User: The target is a DUF721 domain-containing protein from unclassified Candidatus Gracilibacteria.

Target sequence: MKIGAGKLFQGREDVVIKSILWNTVIEVFNTEKNIDVTPYLISVRLNAKVIFVKTTNPLINTELLLLDQKIKKLFSEKLKKVGIVFYDFEVKYI

Starting nanobody, numbered sequentially: QVQLVETGGGLVQPGGSLRLSCTASGFPLSVFAVTWYRQAPGKQRELVAVIYTTGDRTNYTDSVRGRFTISRDNTKNMVYLQMNSLKPEDTAVYYCNVPYPNSWGQGTQVTVSS

Backbone model:
């Protein structure tokens, strides 16, 4: 589904946080595995300080868990670049 | 919503060049992989090129490799597609995109014709 041009996400840091994590997962997986993981990603959900990444199967979850520290590192660097304060978080792959 | 705006399209003769530009309103592209797609009339949108945030990683579809170059300038919040040696087959509307939330703008028309 495509979403047309919309409002700026001023004051909507949770949407930006989810978008940055989604893109970080894709980038890290490409860098480390030379695979486009996009077809295997279903959703990213934020609940307080926990980010849930839902995927199509447990094997992808295992691979993401192995990359978790690299994902978190790049994610945090990107958050700093955009001025979002978000720390002491967990990522769960489900 | 991230709003992406494409510019730089036009009419050009075969063998010519164009540079397309992509920017985002209120959102720094420096933290996203950015992809150029194109769509010719009656065809599905196809990937052309991608640039990742680690600035030396790019990929291209085979039909444009060696002729097109994707690049970025984070200080201007811009991503570019330099298109050289253009062919009639490159005629399409070109779109830039970030994977999530996967928003699409109007695109920019490139027409390669004598």
């Amino acid at each position: 589904m495509k979403i047309g041009a919309g409002k700026l996400f001023q004051g909507r840091e949770d949407v930006v946080i989810k978008s940055i994590l989604w893109n970080t997962v894709i980038e890290v997986f490409n860098t480390e595995k030379n695979i486009d993981v996009t077809p295997y990603l279903i959703s990213v959900r934020l609940n307080a300080k926990v980010i849930f990444v839902k995927t199509t199967n447990p094997l992808i979850n295992t691979e993401l868990l192995l990359l978790d520290q690299k994902i978190k590192k790049l994610f945090s660097e990107k958050l700093k670049k955009v001025g979002i304060v978000f720390y002491d978080f967990e990522v769960k792959y489900i | 919503q991230v709003q992406l705006v494409e510019t730089g399209g036009g009419l050009v003769q075969p063998g010519g060049s164009l540079r397309l530009s992509c920017t985002a309103s209120g959102f720094p592209l420096s933290v996203f992989a950015v992809t150029w797609y194109r769509q010719a009339p009656g065809k599905q949108r196809e990937l052309v090129a991608v640039i990742y945030t680690t600035g030396d990683r790019t990929n291209y579809t085979d039909s444009v490799r060696g002729r097109f170059t994707i690049s970025r300038d984070n200080t201007k919040n811009m991503v570019y597609l330099q298109m050289n040696s253009l062919k009639p087959e490159d005629t399409a509307v070109y779109y830039c995109n970030v994977p999530y939330p996967n928003s699409w703008g109007q695109g920019t028309q490139v027409t390669v014709s004598s």

All structures and binding effects here are predictions from computer-built interfaces, not measurements.

What does G26F do in the binder's CDR1?

Advisor: It gives a predicted gain. Glycine only grazes the target's L8, whereas phenylalanine lies against L8, F9, Q10, R12 and V16. The ring probably helps by covering a partly hydrophobic patch, even though the binder's Y52 and T53 lose some contacts. G26F enters the baseline.

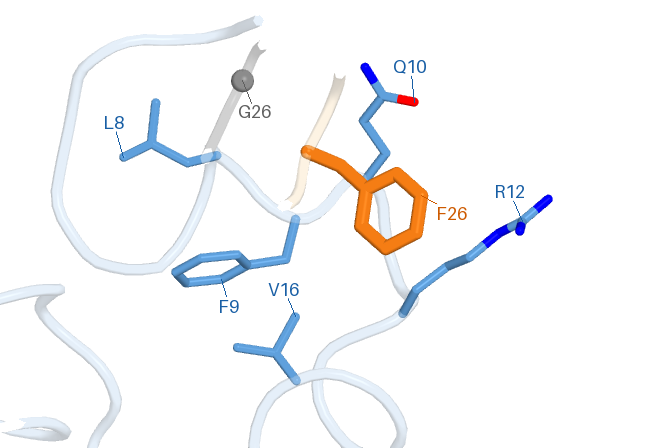
G26F beside the target's L8, F9, Q10, R12 and V16, with the old side chain gray, the new one orange and target residues blue. Here and below, any dashes link polar atoms that lie close in one sampled model; only those that persist from model to model count as bonds in the text.

User: What about F32I, in the same loop?

Advisor: Predicted binding is about the same. Isoleucine meets the same helical target residues as phenylalanine, S19, I20 and N23, so an aromatic ring seems unnecessary here. The baseline keeps F32.

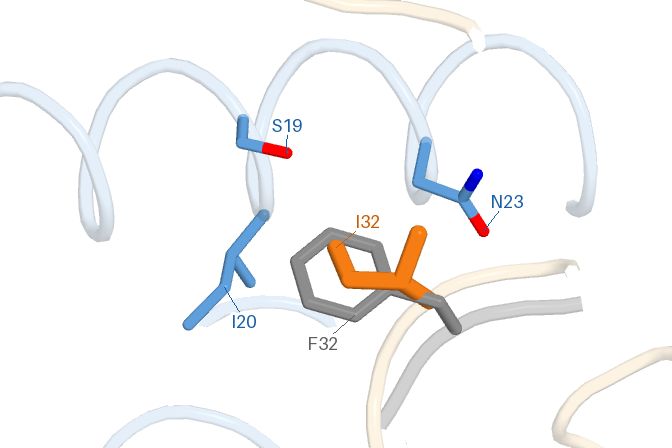
F32I with the target's S19, I20 and N23.

User: And R57F in CDR2?

Advisor: Predicted binding is weaker. Arginine hydrogen-bonds to the target's N30, while phenylalanine has no polar group to offer and finds no lasting contact. The binder's T54 also loses a hydrogen bond to the target's E27. Those losses may explain the result, and R57 stays.

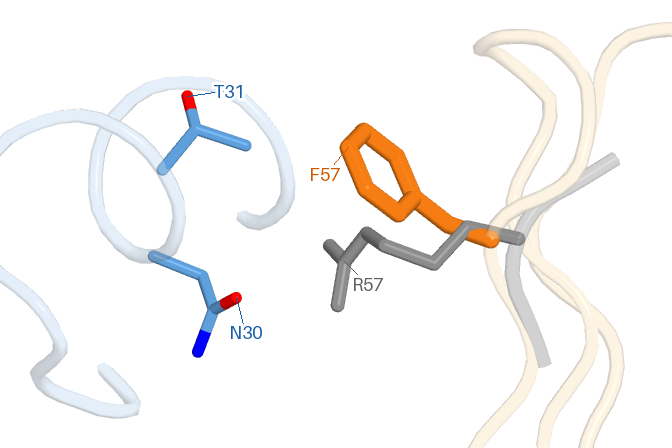
R57F near the target's N30 and T31.

User: How does V31L fare in CDR1?

Advisor: It brings a large predicted loss. Valine nestles among the target's I20, K78, K81 and V82, with its backbone hydrogen-bonded to K78. With leucine, the binder has no reliable modelled placement. The space may be too tight for a longer side chain, but there are no new contacts to check that against.

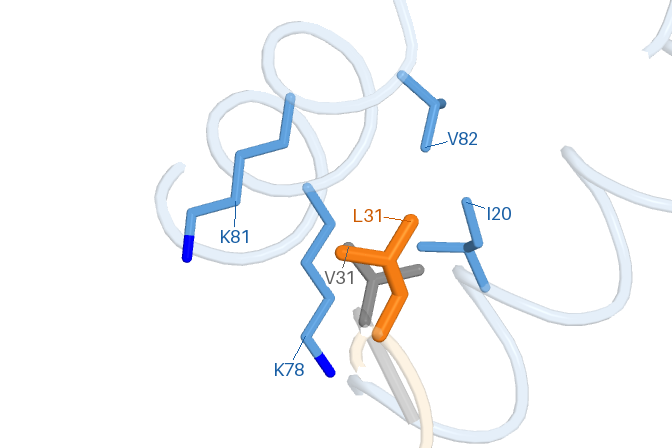
V31L with the target's I20, K78, K81 and V82.

User: What happens with T53N in CDR2?

Advisor: The design is predicted to bind far more weakly. Threonine hydrogen-bonds to the target's E27 and rests against K78, but asparagine only brushes them. Polarity alone is apparently insufficient when the side chain's shape does not bring it into contact.

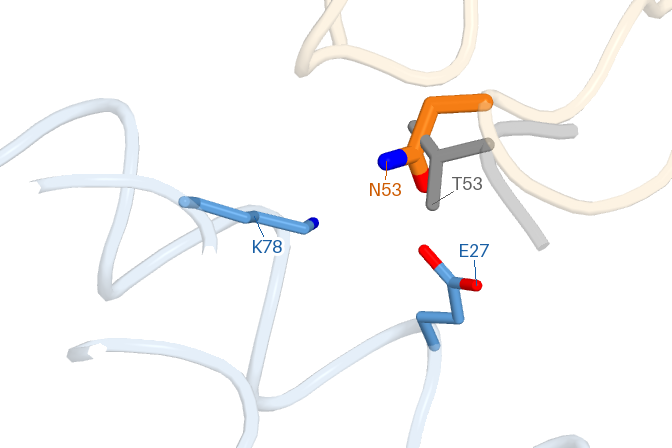
T53N with the target's E27 and K78.

User: And A33I, at the end of CDR1?

Advisor: Predicted binding is stronger. Alanine has no consistent contact, while isoleucine packs against the target's I26 and E27 and makes a backbone hydrogen bond to N23. The binder's Y52 also regains contact with E27 and N30. The larger hydrophobic side chain plausibly fills a gap along the helix. The baseline is now G26F/A33I.

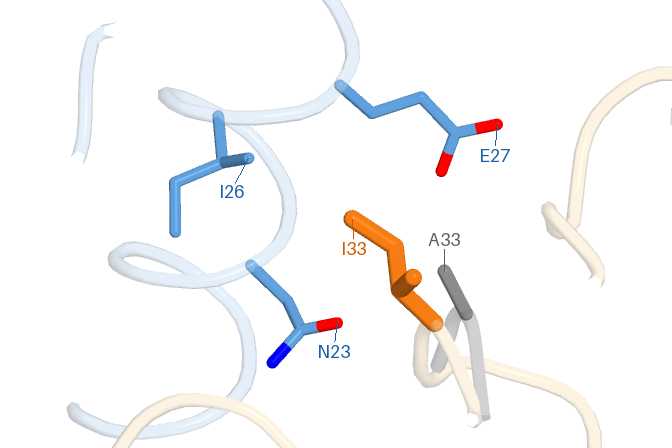
A33I with the target's N23, I26 and E27.

User: What does F26V/Y52K do?

Advisor: The pair gives a large predicted loss. In CDR1, valine keeps the contact with the target's R12 but loses V16. In CDR2, lysine replaces tyrosine's packing on the target's E27 and N30 with a hydrogen bond to N30. Both changes remove a ring, and this design alone cannot divide the blame.

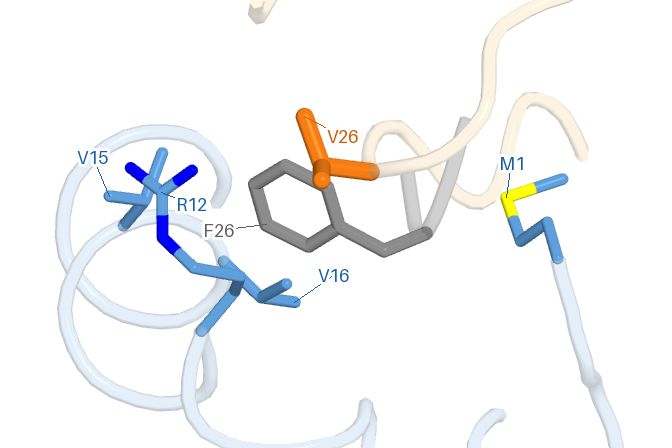
F26V with the target's M1, R12, V15 and V16, the old binder superimposed on the new pose.

User: And Y52K by itself?

Advisor: Predicted binding is again much weaker, so this change suffices without F26V. Lysine hydrogen-bonds to the target's N30, but tyrosine's packing is gone, and the binder's I33 and R57 lose contacts with the target's I26 and N30, respectively. No salt bridge to E27 appears. A broad ring seems to suit this surface better than a flexible, charged chain.

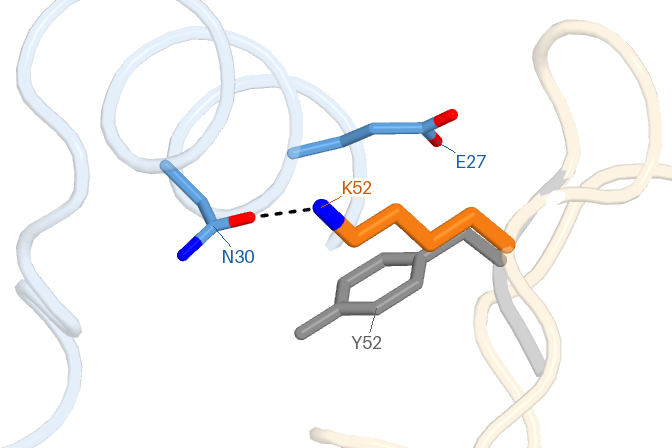
Y52K with the target's E27 and N30.

User: What about T53I?

Advisor: There is a large predicted loss. Isoleucine keeps the backbone hydrogen bond to the target's E27 and packs on E27 and K78, but it lacks threonine's hydroxyl and loses that group's bond. The binder's I33 and Y52 also slip off E27. Placing a purely hydrophobic group beside this carboxylate may be costly.

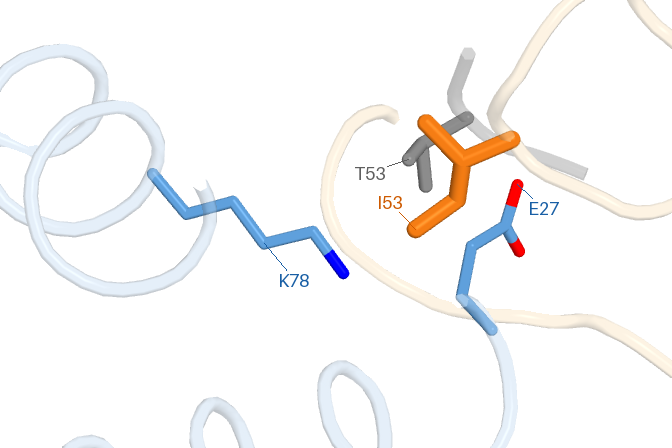
T53I with the target's E27 and K78.

User: How does I33A/Y100D compare?

Advisor: It is predicted to bind more weakly. Alanine retains the backbone bond to the target's N23 but gives up I26 and E27. In CDR3, tyrosine lies against the target's K18, S19 and W22, whereas aspartate only skims the last two. Undoing A33I probably costs something, though the two effects are not separated.

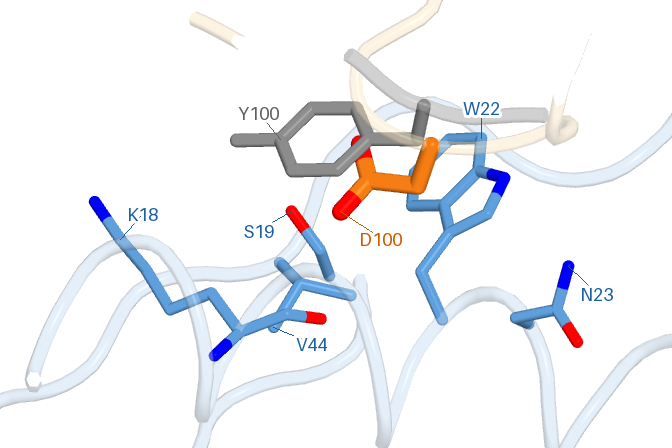
Y100D with the target's K18, S19, W22, N23 and V44.

User: What does F32S do?

Advisor: Predicted binding is essentially unchanged. Serine loses phenylalanine's packing on the target's S19, I20 and N23, keeping just a light touch on N23. Elsewhere, the binder's V31 loses the target's K78, while the binder's P28, P99 and P101 gain contacts. These shifts might compensate, but the contacts do not clearly explain the tolerance. F32 remains.

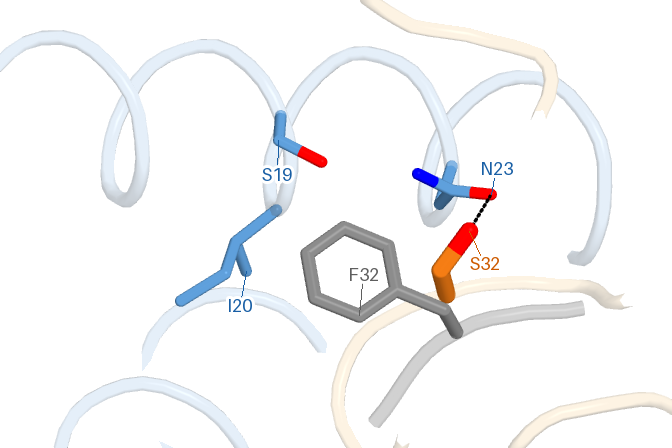
F32S with the target's S19, I20 and N23.

User: And T54L/Y100K?

Advisor: The result is a predicted loss. In CDR2, leucine keeps the backbone bond to the target's E27 but trades threonine's side-chain bond for packing on E27 and L74. Lysine at 100 contacts the target's S19 and W22, adding a backbone bond to S19, but loses K18, whose charge could repel it. Either change could be responsible.

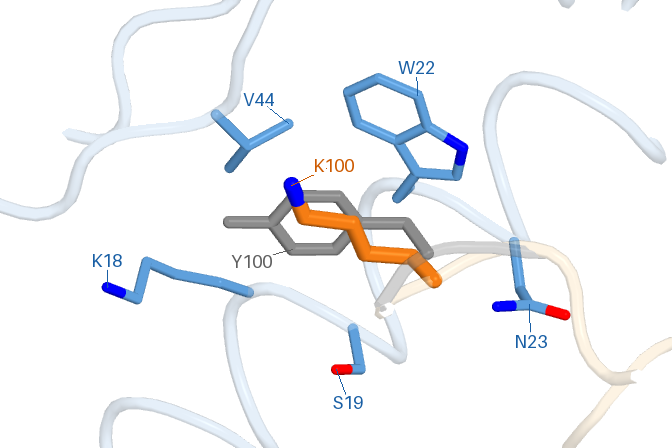
Y100K with the target's K18, S19, W22, N23 and V44.

User: What about P101T in CDR3?

Advisor: It makes no appreciable difference to predicted binding. Proline and threonine both just graze the target's S19, which suggests a peripheral position. The baseline stays G26F/A33I.

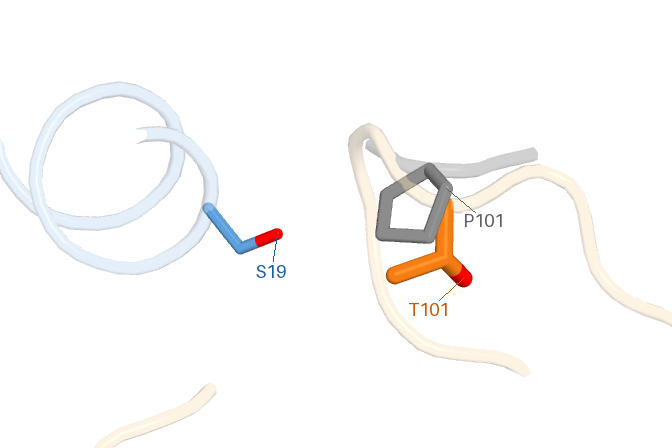
P101T beside the target's S19.

User: How does Y100D/P101I fare?

Advisor: Predicted binding is far weaker. Aspartate hydrogen-bonds to the target's S19 and contacts W22 but loses K18, while isoleucine, like proline, hardly meets S19. The binder's P99 also loses the target's I26. Removing the tyrosine is the likelier cause, although isoleucine could contribute by altering the loop.

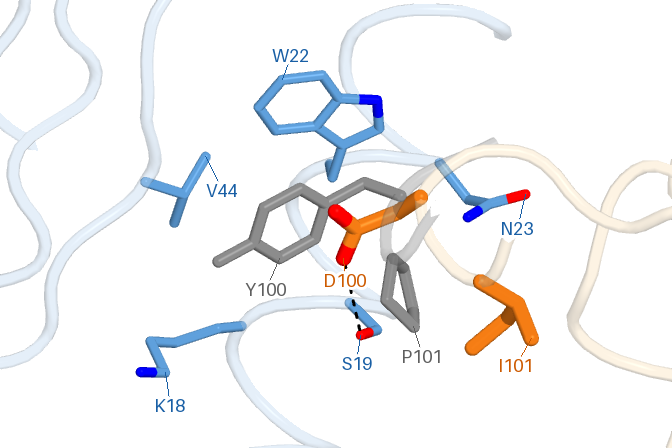
Y100D/P101I with the target's K18, S19, W22, N23 and V44.

User: And Y100L alone?

Advisor: It is predicted to bind more weakly. Leucine keeps the target's S19 and W22 but misses K18, and new contacts from the binder's P99 and P101 to W22 do not make up the difference. Hydrophobicity seems insufficient here, and tyrosine's reach and flat ring probably matter.

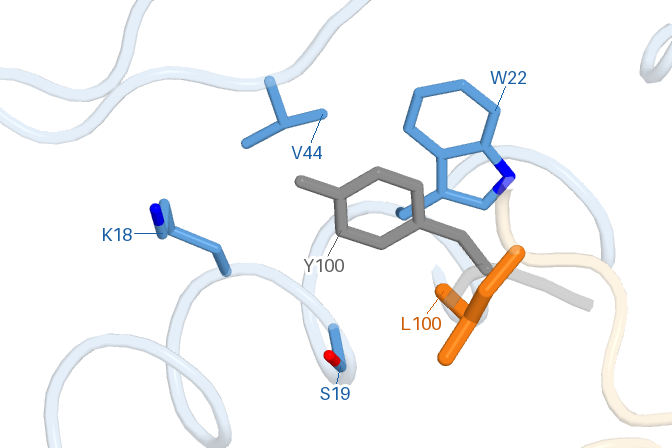
Y100L with the target's K18, S19, W22 and V44.

User: What happens with Y52H?

Advisor: That change gives a predicted loss. Histidine makes only glancing contact with the target's E27 and N30, where tyrosine packs against both. It is still aromatic, but its smaller, more polar ring apparently covers too little of the helix. Y52 stays.

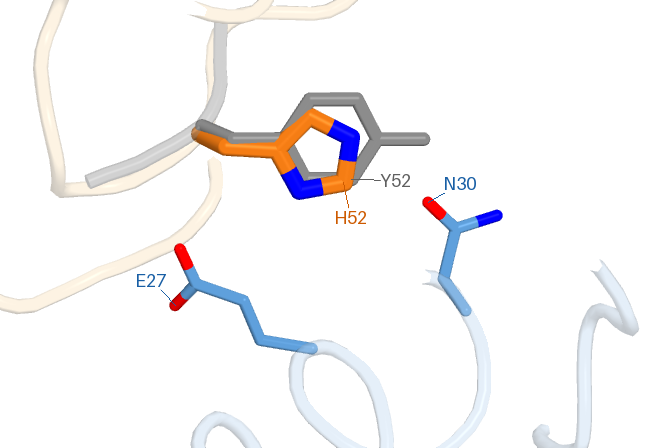
Y52H with the target's E27 and N30.

User: What does T53Y/P101A do?

Advisor: The design is predicted to bind more tightly. Tyrosine gives up threonine's side-chain bond to the target's E27 but keeps the backbone one. It extends across L74, E77, K78 and K81 and hydrogen-bonds to E77. Alanine at 101 remains marginal to the target's S19, while the binder's Y100 gains a hydrogen bond to the backbone of the target's V44.

Unlike asparagine or isoleucine at 53, tyrosine supplies both broad packing and a replacement hydrogen bond. That makes it the probable source of the gain, though neither change is tested alone. Both join the baseline.

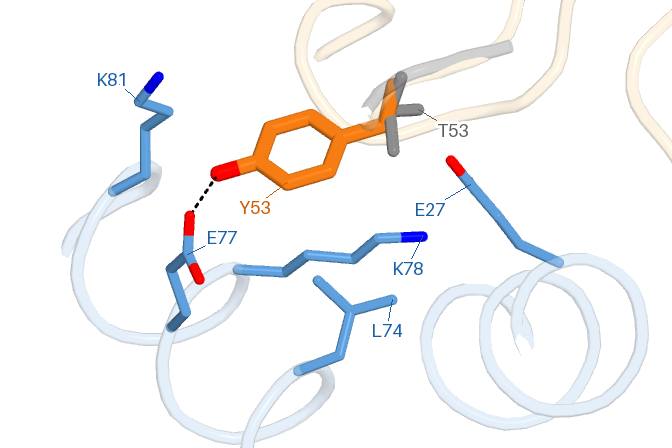
T53Y with the target's E27, L74, E77, K78 and K81.

User: And Y100M on that baseline?

Advisor: The predicted loss is large. Tyrosine packs on the target's K18, S19 and W22 and bonds to the V44 backbone, whereas the methionine design settles into no dependable pose. Losing both ring and hydroxyl is a plausible cause, but the contacts cannot confirm it. Y100 stays.

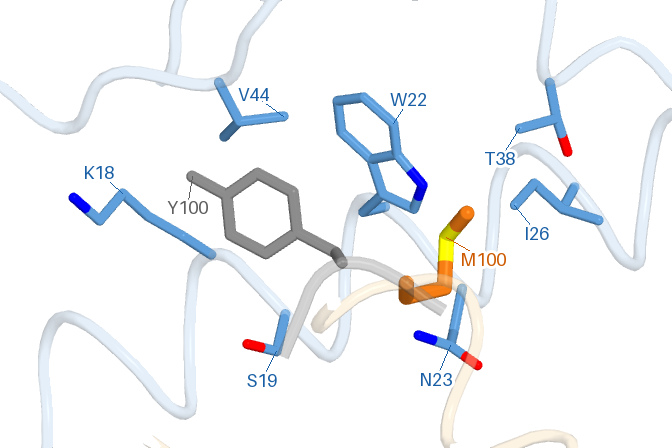
Y100M, superimposed on the earlier design's pose, with the target's K18, S19, W22, N23, I26, T38 and V44.

User: Which design is best overall?

Advisor: G26F/A33I/T53Y/P101A is predicted to bind far more tightly than the start, and its interface is modelled with confidence.

Its sequence is: QVQLVETGGGLVQPGGSLRLSCTASFFPLSVFIVTWYRQAPGKQRELVAVIYYTGDRTNYTDSVRGRFTISRDNTKNMVYLQMNSLKPEDTAVYYCNVPYANSWGQGTQVTVSS

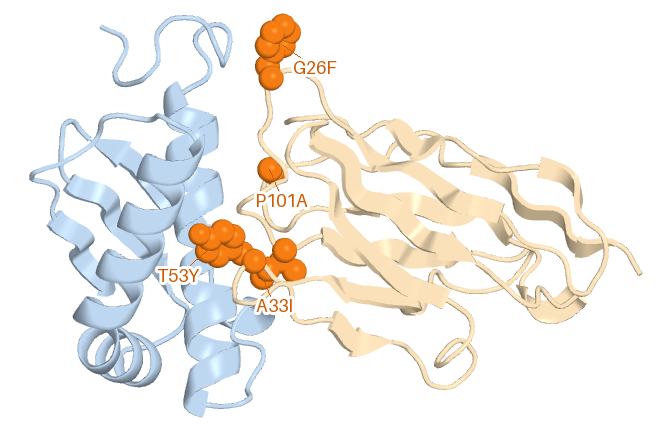
The whole final complex, with the target pale blue, the binder pale orange and side chains that differ from the start as orange spheres.

User: What does this target want from a binder?

Advisor: The predictions favor close packing along the target's helical stretches from V16 to T31 and L74 to V82, supported by well-placed hydrogen bonds.

In CDR1, they favor phenylalanine at 26, which ends up against the target's F9 and Q10, and isoleucine at 33 against I26 and E27. Valine suits position 31, among the target's I20, K78 and V82, where even leucine is poorly tolerated.

In CDR2, they favor tyrosine at 52 over the target's E27 and N30, and arginine at 57 to bond with N30. Position 53 does best with a hydroxyl that reaches a target glutamate: threonine to E27 or, in the best design, tyrosine to E77. The binder's T54 also bonds to E27, though its contribution is not isolated.

In CDR3, they favor tyrosine at 100, spanning the target's K18, S19 and W22 and bonding to the V44 backbone. Binder positions 32 and 101 appear more permissive.

The predictions argue against lysine or histidine at 52, asparagine or isoleucine at 53, and phenylalanine at 57. They also discourage replacing Y100, since every design that does so has weaker predicted binding.